Substitutions in an antibody Fv against a phage head-tail connector protein

The target is the phage gp6-like head-tail connector protein from Ligilactobacillus: MANLADLKLSLRLDGDTDDALLKGYLATAESYIKNAVAEDAPDDFWTRVDVNDLANTATLALAATYYNNRQVVTTTTVNPIDLTLSAIIGTLRGKYSRYQEEASADG

The starting Fv, numbered sequentially along each chain: VH: EVQLLESGGGLVQPGGSLRLSCAASGFTFDDYEMSWVRQAPGKGLEWVSSIIVSGDITYYADSVKGRFTISRDNSKNTLYLQMNSLRAEDTAVYYCARVPSYRRYGGAHLDVWGQGTTVTVSS VL: QAVLTQPASLSASPGASASLTCTLRSGINVGKYFIYWYQQKPGSPPQYLLRYYSDSMKQQGSGVPSRFSGSKDASANAGILLISGLQSEDEADYYCMILQSYARVFGGGTKLTVL

Predicted complex (target, then binder):
Amino acid sequence: MANLADLKLSLRLDGDTDDALLKGYLATAESYIKNAVAEDAPDDFWTRVDVNDLANTATLALAATYYNNRQVVTTTTVNPIDLTLSAIIGTLRGKYSRYQEEASADG
Amino acid sequence: EVQLLESGGGLVQPGGSLRLSCAASGFTFDDYEMSWVRQAPGKGLEWVSSIIVSGDITYYADSVKGRFTISRDNSKNTLYLQMNSLRAEDTAVYYCARVPSYRRYGGAHLDVWGQGTTVTVSS
Amino acid sequence: QAVLTQPASLSASPGASASLTCTLRSGINVGKYFIYWYQQKPGSPPQYLLRYYSDSMKQQGSGVPSRFSGSKDASANAGILLISGLQSEDEADYYCMILQSYARVFGGGTKLTVL
Repeated sequence: MANLADLKLSLRLDGDTDDALLKGYLATAESYIKNAVAEDAPDDFWTRVDVNDLANTATLALAATYYNNRQVVTTTTVNPIDLTLSAIIGTLRGKYSRYQEEASADG
Repeated sequence: EVQLLESGGGLVQPGGSLRLSCAASGFTFDDYEMSWVRQAPGKGLEWVSSIIVSGDITYYADSVKGRFTISRDNSKNTLYLQMNSLRAEDTAVYYCARVPSYRRYGGAHLDVWGQGTTVTVSS
Repeated sequence: QAVLTQPASLSASPGASASLTCTLRSGINVGKYFIYWYQQKPGSPPQYLLRYYSDSMKQQGSGVPSRFSGSKDASANAGILLISGLQSEDEADYYCMILQSYARVFGGGTKLTVL
């Protein structure tokens, strides 16, 4: 799971002045990534190591973007949500489709 | 035949140490996440620890964090649990268990269990 | 409050049905989790029975009879293991489990007695 300490490290922030704001951006970014990948995916999917690593990378990148652009945010277009973030979301969608097939298989 | 066989249990004093082993056979050990689950006498199941296929990421129950270390040697098809600073409440049967490969059968369940090895922590 | 709560015991007659509940703590939504079920007979390790997320996402363990099934009761925030056509060999301890983040969390177990 993406956490506040990692976000502050990526933004090179010392101290805790913006902690409440950063927690909000993390929560919003996490919700955005999860919803872009799948509706109502089980928590089991998100906690797979390969899934979690990609989701955390995307969440941290998006939360950092929110923080860096906080003064201009009426529609945070991630229009340079760059091709890397879109590729991560696409990869996660593919992993979820495979997970659904495996989760539905008779055992 | 898929099998898991635990060993290394025994009687130990509080504060002591013990190392459990779990020998795996009948499957490609490197493809499976592994777990330890324990059961105190007359009590329910308690998850202890899990380790991913590479061994690089480990997870622990809060009750054992800092005292127990899970590891694996994929060249020997063996899972380990190093238990330090043992307490009376660590007394249990310890089961080795396999998590299905996420790429083939998905899920967080424990599909194969060993017979267990008994650890008794007593003064 | 425990994360998963199961009644300690349940009795039912041969041929009847038993409904075993696994209630999640307030603040943990049953709709977000696979509920995993295990059977344990005396002197033996647990055995995986089945898992249930939704009618479109569920899986029966290998060799587990179809009279075992999973469901959820959203109003009670609970997973349900239904055992129909009860047989004497169904007398066992039953555990539910979820994966919460990276932790496997078991319920306290229900001892099912078939009278």

All structures and binding effects described here are computed rather than measured.

Mutant 1. Light-chain Y36L is predicted to be neutral, so the starting Fv remains the working design. In CDR-L1, Tyr36 hydrogen-bonds to target Asp44 and rests against it, whereas the shorter, nonpolar leucine makes no lasting contact. New interactions elsewhere, including a hydrogen bond from light-chain Arg51 to the backbone of target Ala103, may offset the loss.

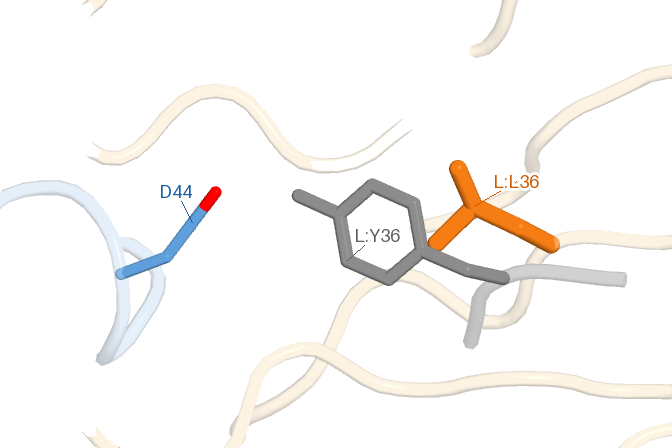
Light-chain Y36L beside target Asp44, with the old side chain in gray, the new one in orange and the target in blue. Only one of the repeated predictions is pictured each time, with dashes for its possible hydrogen bonds; the discussion ignores those that don't recur across predictions.

Mutant 2. Heavy-chain A108S, in CDR-H3, comes out ahead in the prediction and joins the working design. The alanine only grazes target Asp44, and the serine has no consistent partner. Light-chain Arg51 and Gln59 gain contacts with target Ala103 and Ser104, respectively, while light-chain Phe34 and Tyr36 let go of target Asp44. This exchange does not clearly explain the gain.

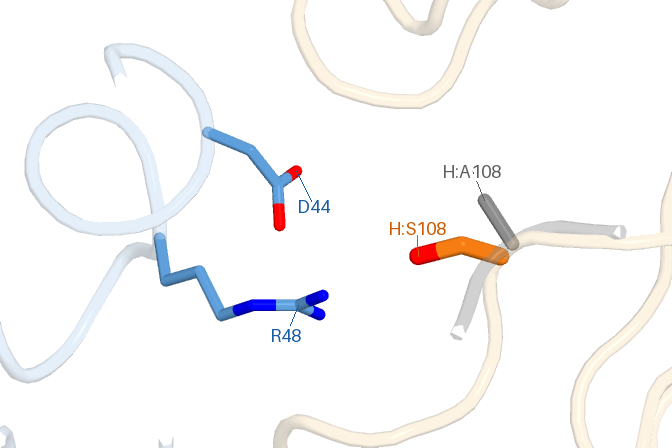
Heavy-chain A108S near target Asp44 and Arg48, with the old binder laid onto the new pose.

Mutant 3. Heavy-chain R103K/Y105R with light-chain Y33G is predicted to destabilize the complex and is dropped. Heavy-chain Tyr105, in CDR-H3, hydrogen-bonds to target Asp50 and nestles among target Arg48, Val51, Lys95, Arg98 and Tyr99. Arginine gives up most of this and brings a positive charge close to both target arginines. Heavy-chain Lys103 loses a faint contact with target Glu102, light-chain Gly33 lacks the ring that lay against target Asp43, and the pose shifts. Repulsion and lost packing are plausible causes, though no substitution is tested alone.

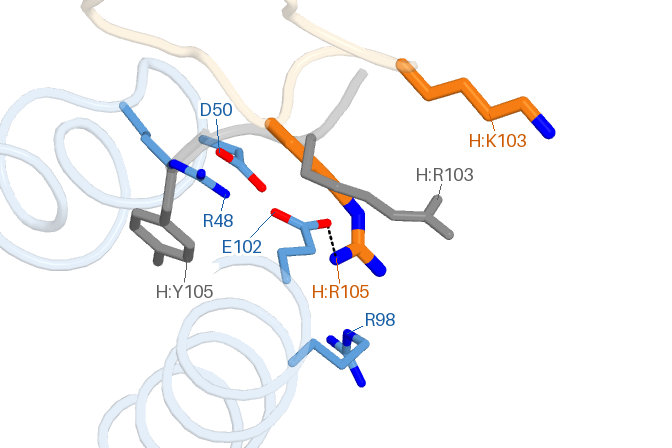
Heavy-chain R103K/Y105R with target Arg48, Asp50, Arg98 and Glu102, the old binder superimposed on the new pose.

Mutant 4. Heavy-chain P100M with light-chain F34I/L99W is predicted to be strongly deleterious and is discarded. In the working design, heavy-chain Pro100 touches target Gly107, light-chain Phe34 lies against target Pro42, Tyr99 and Ala103, and light-chain Leu99 brushes target Asp44. The mutant cannot be placed reliably on the target, so its contacts are unknown. Removing a well-seated ring, adding bulk near Asp44 or freeing CDR-H3 from a rigid proline could each contribute.

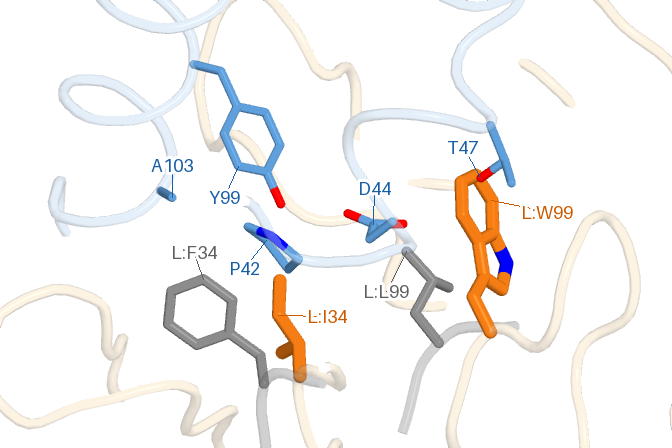
Light-chain F34I/L99W with target Pro42, Asp44, Thr47, Tyr99 and Ala103.

Mutant 5. Heavy-chain D111G with light-chain Y53H/Q100H is expected to help, and all three substitutions are carried forward. In CDR-L2, His53 keeps the tyrosine's hydrogen bond to the backbone of target Asp40 and its contact with target Pro42, but loses the bonds to the target's Asp40 side chain and Ala41 backbone. Light-chain His100 just reaches target Asp43, where glutamine had no stable contact, and heavy-chain position 111 has none before or after. Meanwhile, target Asp44 gains hydrogen bonds from heavy-chain Ser108 and light-chain Tyr36, plus packing from light-chain Phe34. The benefit may therefore be indirect, through better-seated loops or less negative charge facing an acidic surface, and cannot be assigned to one substitution.

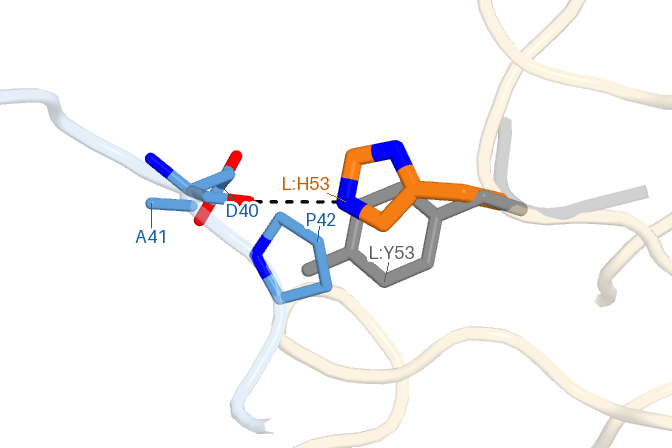
Light-chain Y53H beside target Asp40, Ala41 and Pro42.

Mutant 6. Light-chain Y36R comes out behind in the prediction and is not kept. Arginine forms a salt bridge with target Asp44 in place of the tyrosine's hydrogen bond and packing, and heavy-chain Ser108 loses its bond to the same aspartate. Pairing opposite charges looks attractive, but stripping water from them is costly, and the long side chain may disturb its neighbors. Leucine was tolerated here in a design that did not yet contain that serine.

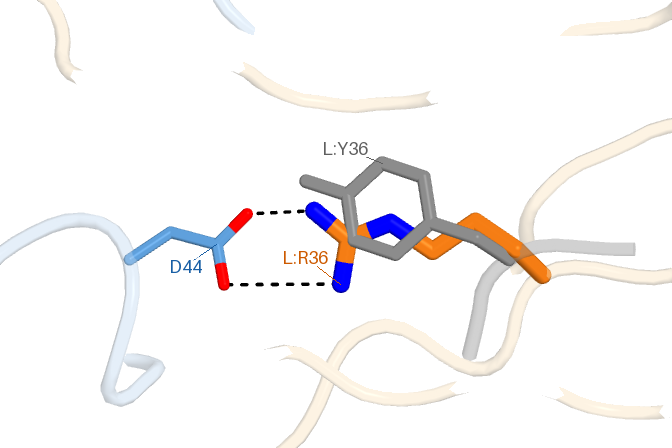
Light-chain Y36R beside target Asp44.

Mutant 7. Light-chain Y102N, in CDR-L3, comes out level in the prediction, leaving the working design unchanged. Asparagine still touches target Thr47 but lacks the tyrosine's hydrogen bond to target Asn52. That bond apparently adds little, as often happens when water can satisfy the same polar groups.

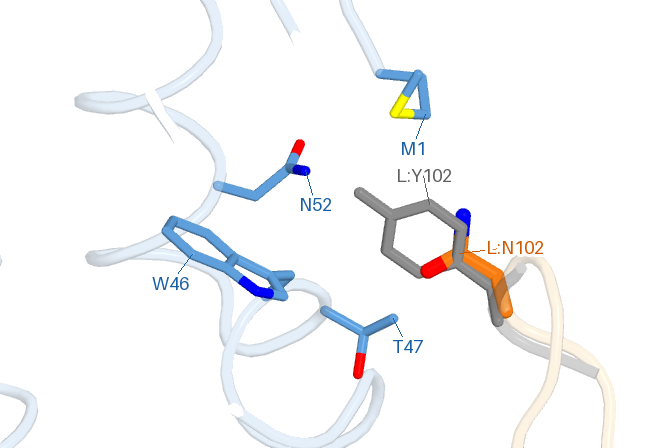
Light-chain Y102N among target Met1, Trp46, Thr47 and Asn52.

Mutant 8. Heavy-chain G106R with light-chain M57T/S101T is expected to hurt and is set aside. Heavy-chain Gly106 shares a backbone-to-backbone hydrogen bond with target Glu102, whereas arginine engages Asp106 and Gly107 at the target's C-terminus. Light-chain Met57 lies against target Tyr99 and Gln100; threonine touches and hydrogen-bonds to Gln100 but loses Tyr99. Light-chain Thr101 preserves the serine's backbone bond to target Asp43. Trading contacts on a helix for a probably mobile chain end may be unfavorable, but the individual effects cannot be separated.

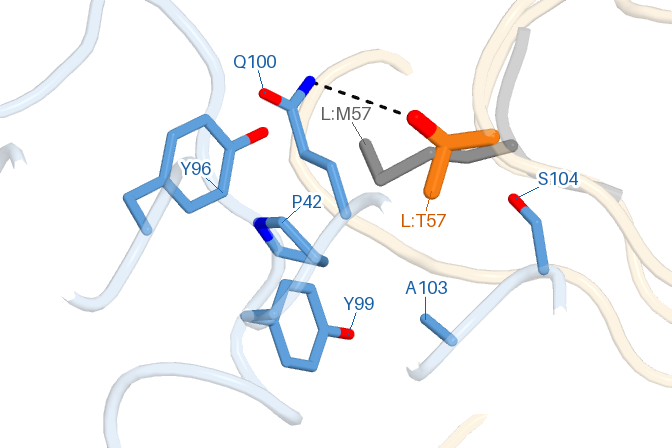
Light-chain M57T with target Pro42, Tyr96, Tyr99, Gln100, Ala103 and Ser104.

Mutant 9. Light-chain S56T is predicted to be neutral and is not adopted. This CDR-L2 position hydrogen-bonds to target Ser104 through its backbone, which serine and threonine do alike. The extra methyl group finds no new partner.

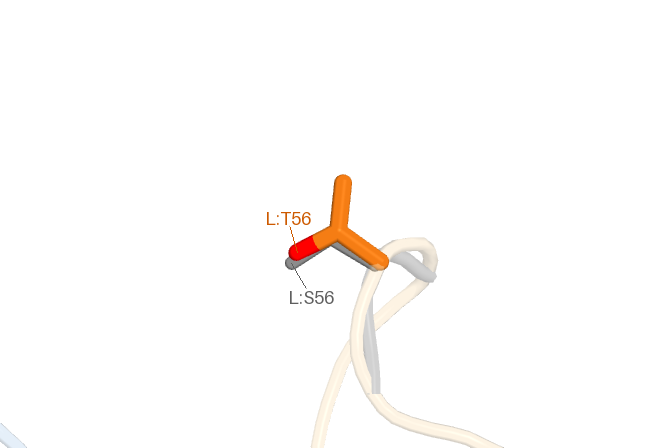
Light-chain S56T, with no target residue close enough to be drawn.

Mutant 10. Light-chain Y102F is predicted to stabilize the complex and enters the working design. Phenylalanine stays against target Thr47 and replaces the hydrogen bond to target Asn52 with packing. Asparagine also lost that bond but brought no gain, which suggests that this site prefers a nonpolar ring, perhaps because there is no hydroxyl to pull out of water.

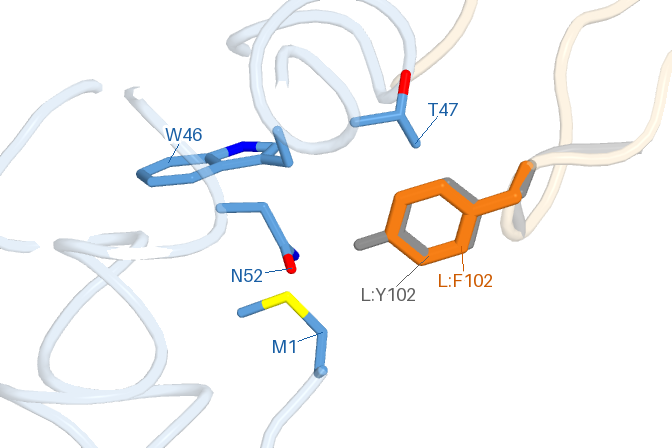
Light-chain Y102F among target Met1, Trp46, Thr47 and Asn52.

Mutant 11. Heavy-chain R103Y is expected neither to help nor to hurt, so the arginine stays. It makes only glancing contact with target Glu102, and tyrosine makes none that persists. This CDR-H3 side chain seems to contribute little to the interface.

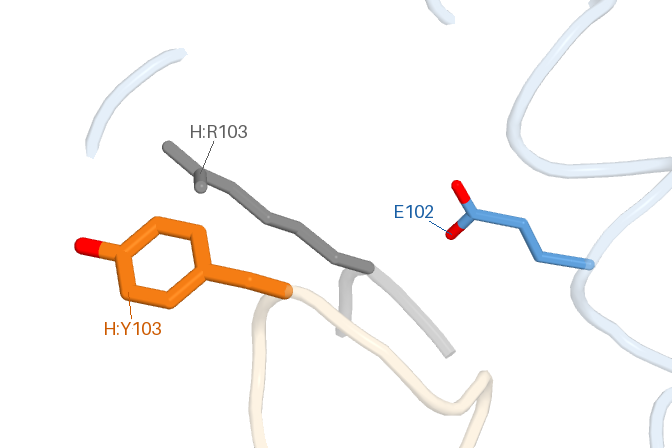
Heavy-chain R103Y near target Glu102.

Mutant 12. Light-chain H53I is inferior by the computed score and is rejected. Isoleucine still touches target Pro42, but it has no polar group to bond with the backbone of target Asp40 and no longer rests on that residue. Nearby, light-chain Lys32 loses its bond to the backbone of target Glu39, and light-chain Phe34 parts from target Tyr99. New heavy-chain contacts with target Val49 and Arg98 apparently do not compensate.

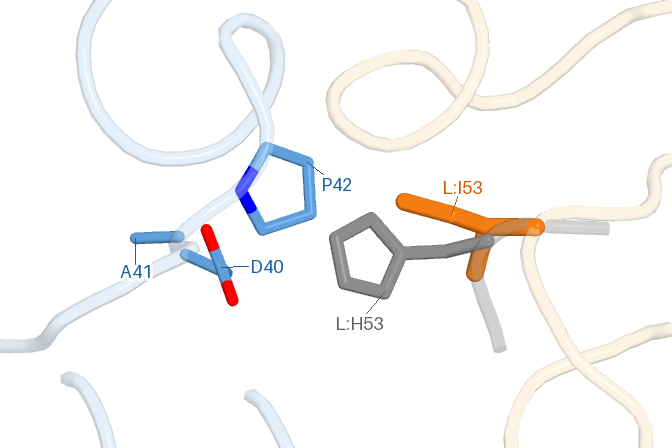
Light-chain H53I beside target Asp40, Ala41 and Pro42.

Mutant 13. Light-chain Y36R, now in the design carrying light-chain Phe102, is again predicted to be deleterious, and the tyrosine is retained. As before, a salt bridge to target Asp44 replaces the tyrosine's contacts, and heavy-chain Ser108 loses its hydrogen bond. The repeat supports the idea that this aspartate is better served by the neutral hydroxyls.

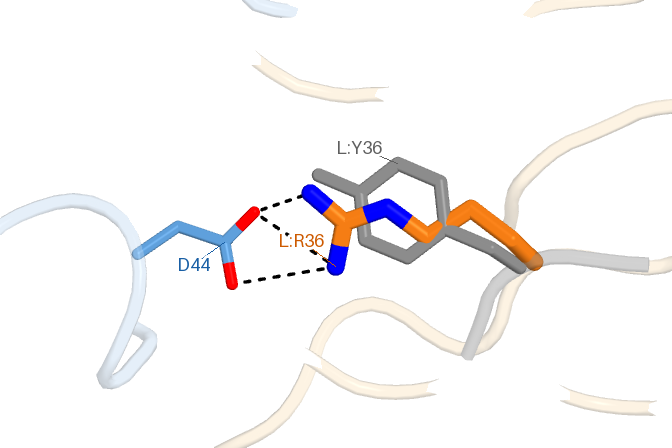
Light-chain Y36R and target Asp44.

Mutant 14. Heavy-chain Y102D with light-chain K32M/F102Y falls behind in the prediction and is not carried forward. Heavy-chain Tyr102 leans on target Arg48 and bonds to it through its own backbone; aspartate loses both contacts despite its complementary charge. Light-chain Met32 keeps the backbone bond to target Asp43 and touches target Asp40, but forfeits the lysine's salt bridge there and its bond to the backbone of target Glu39. Light-chain Tyr102 regains its bond to target Asn52, reversing the favorable substitution of mutant 10. That reversal probably costs something, while the shares of the other two are unresolved.

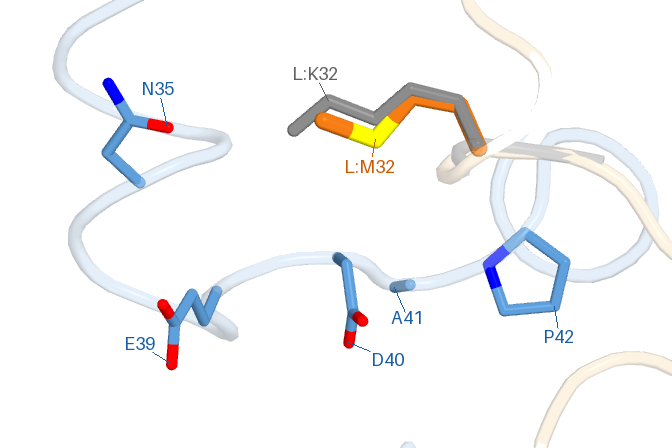
Light-chain K32M with target Asn35, Glu39, Asp40, Ala41 and Pro42.

Mutant 15. Light-chain L99I, in CDR-L3, is predicted to destabilize the complex, so leucine remains. Both isomers sit against target Asp44, but with isoleucine the hydrogen bond from heavy-chain Ser108 to that residue disappears. Branching closer to the backbone may be enough to upset the local geometry.

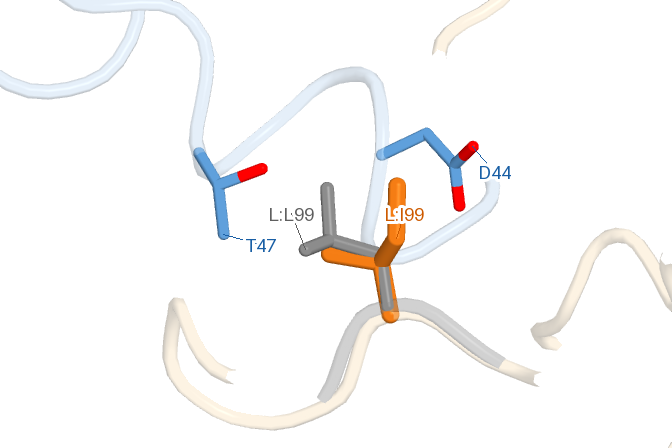
Light-chain L99I beside target Asp44 and Thr47.

The best design overall is mutant 10, which combines heavy-chain A108S/D111G with light-chain Y53H/Q100H/Y102F. It comes out far ahead of the starting Fv in the prediction, and its interface is modelled with confidence.

Its sequence: VH: EVQLLESGGGLVQPGGSLRLSCAASGFTFDDYEMSWVRQAPGKGLEWVSSIIVSGDITYYADSVKGRFTISRDNSKNTLYLQMNSLRAEDTAVYYCARVPSYRRYGGSHLGVWGQGTTVTVSS VL: QAVLTQPASLSASPGASASLTCTLRSGINVGKYFIYWYQQKPGSPPQYLLRYHSDSMKQQGSGVPSRFSGSKDASANAGILLISGLQSEDEADYYCMILHSFARVFGGGTKLTVL

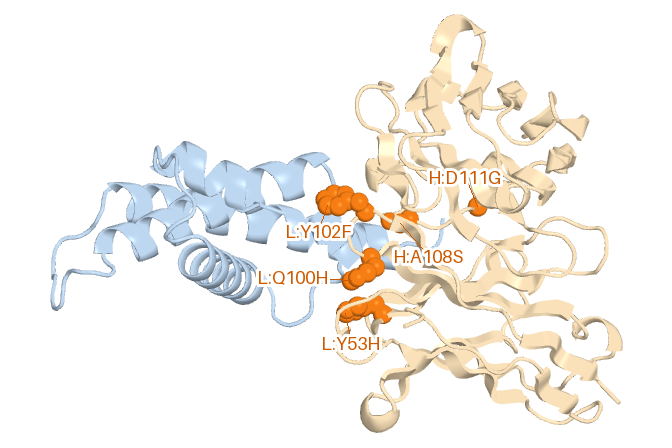
The whole final complex, with the target in pale blue, the binder in pale orange and the side chains that differ from the start as orange spheres.

The predictions favor a binder that fits closely around the target's acidic stretch from Glu39 to Asp44. Target Asp44 is best met by hydroxyls from heavy-chain Ser108 and light-chain Tyr36, with light-chain Phe34 and Leu99 packed alongside. Near target Asp40, the preference is for a hydrogen-bonding ring such as histidine at light-chain position 53, and probably a lysine at light-chain position 32. Against target Thr47 and Asn52, phenylalanine fares best of the residues tried at light-chain position 102.

Less certain evidence, from combined substitutions, favors keeping heavy-chain Pro100, Tyr102, Tyr105 and Gly106, and light-chain Tyr33, Phe34 and Met57. Heavy-chain position 103 and light-chain position 56 appear tolerant. The predictions argue against isoleucine at light-chain position 53 or 99, against disturbing the hydrogen bond from heavy-chain Ser108, and against replacing interface tyrosines with charged residues, even where the charges look complementary.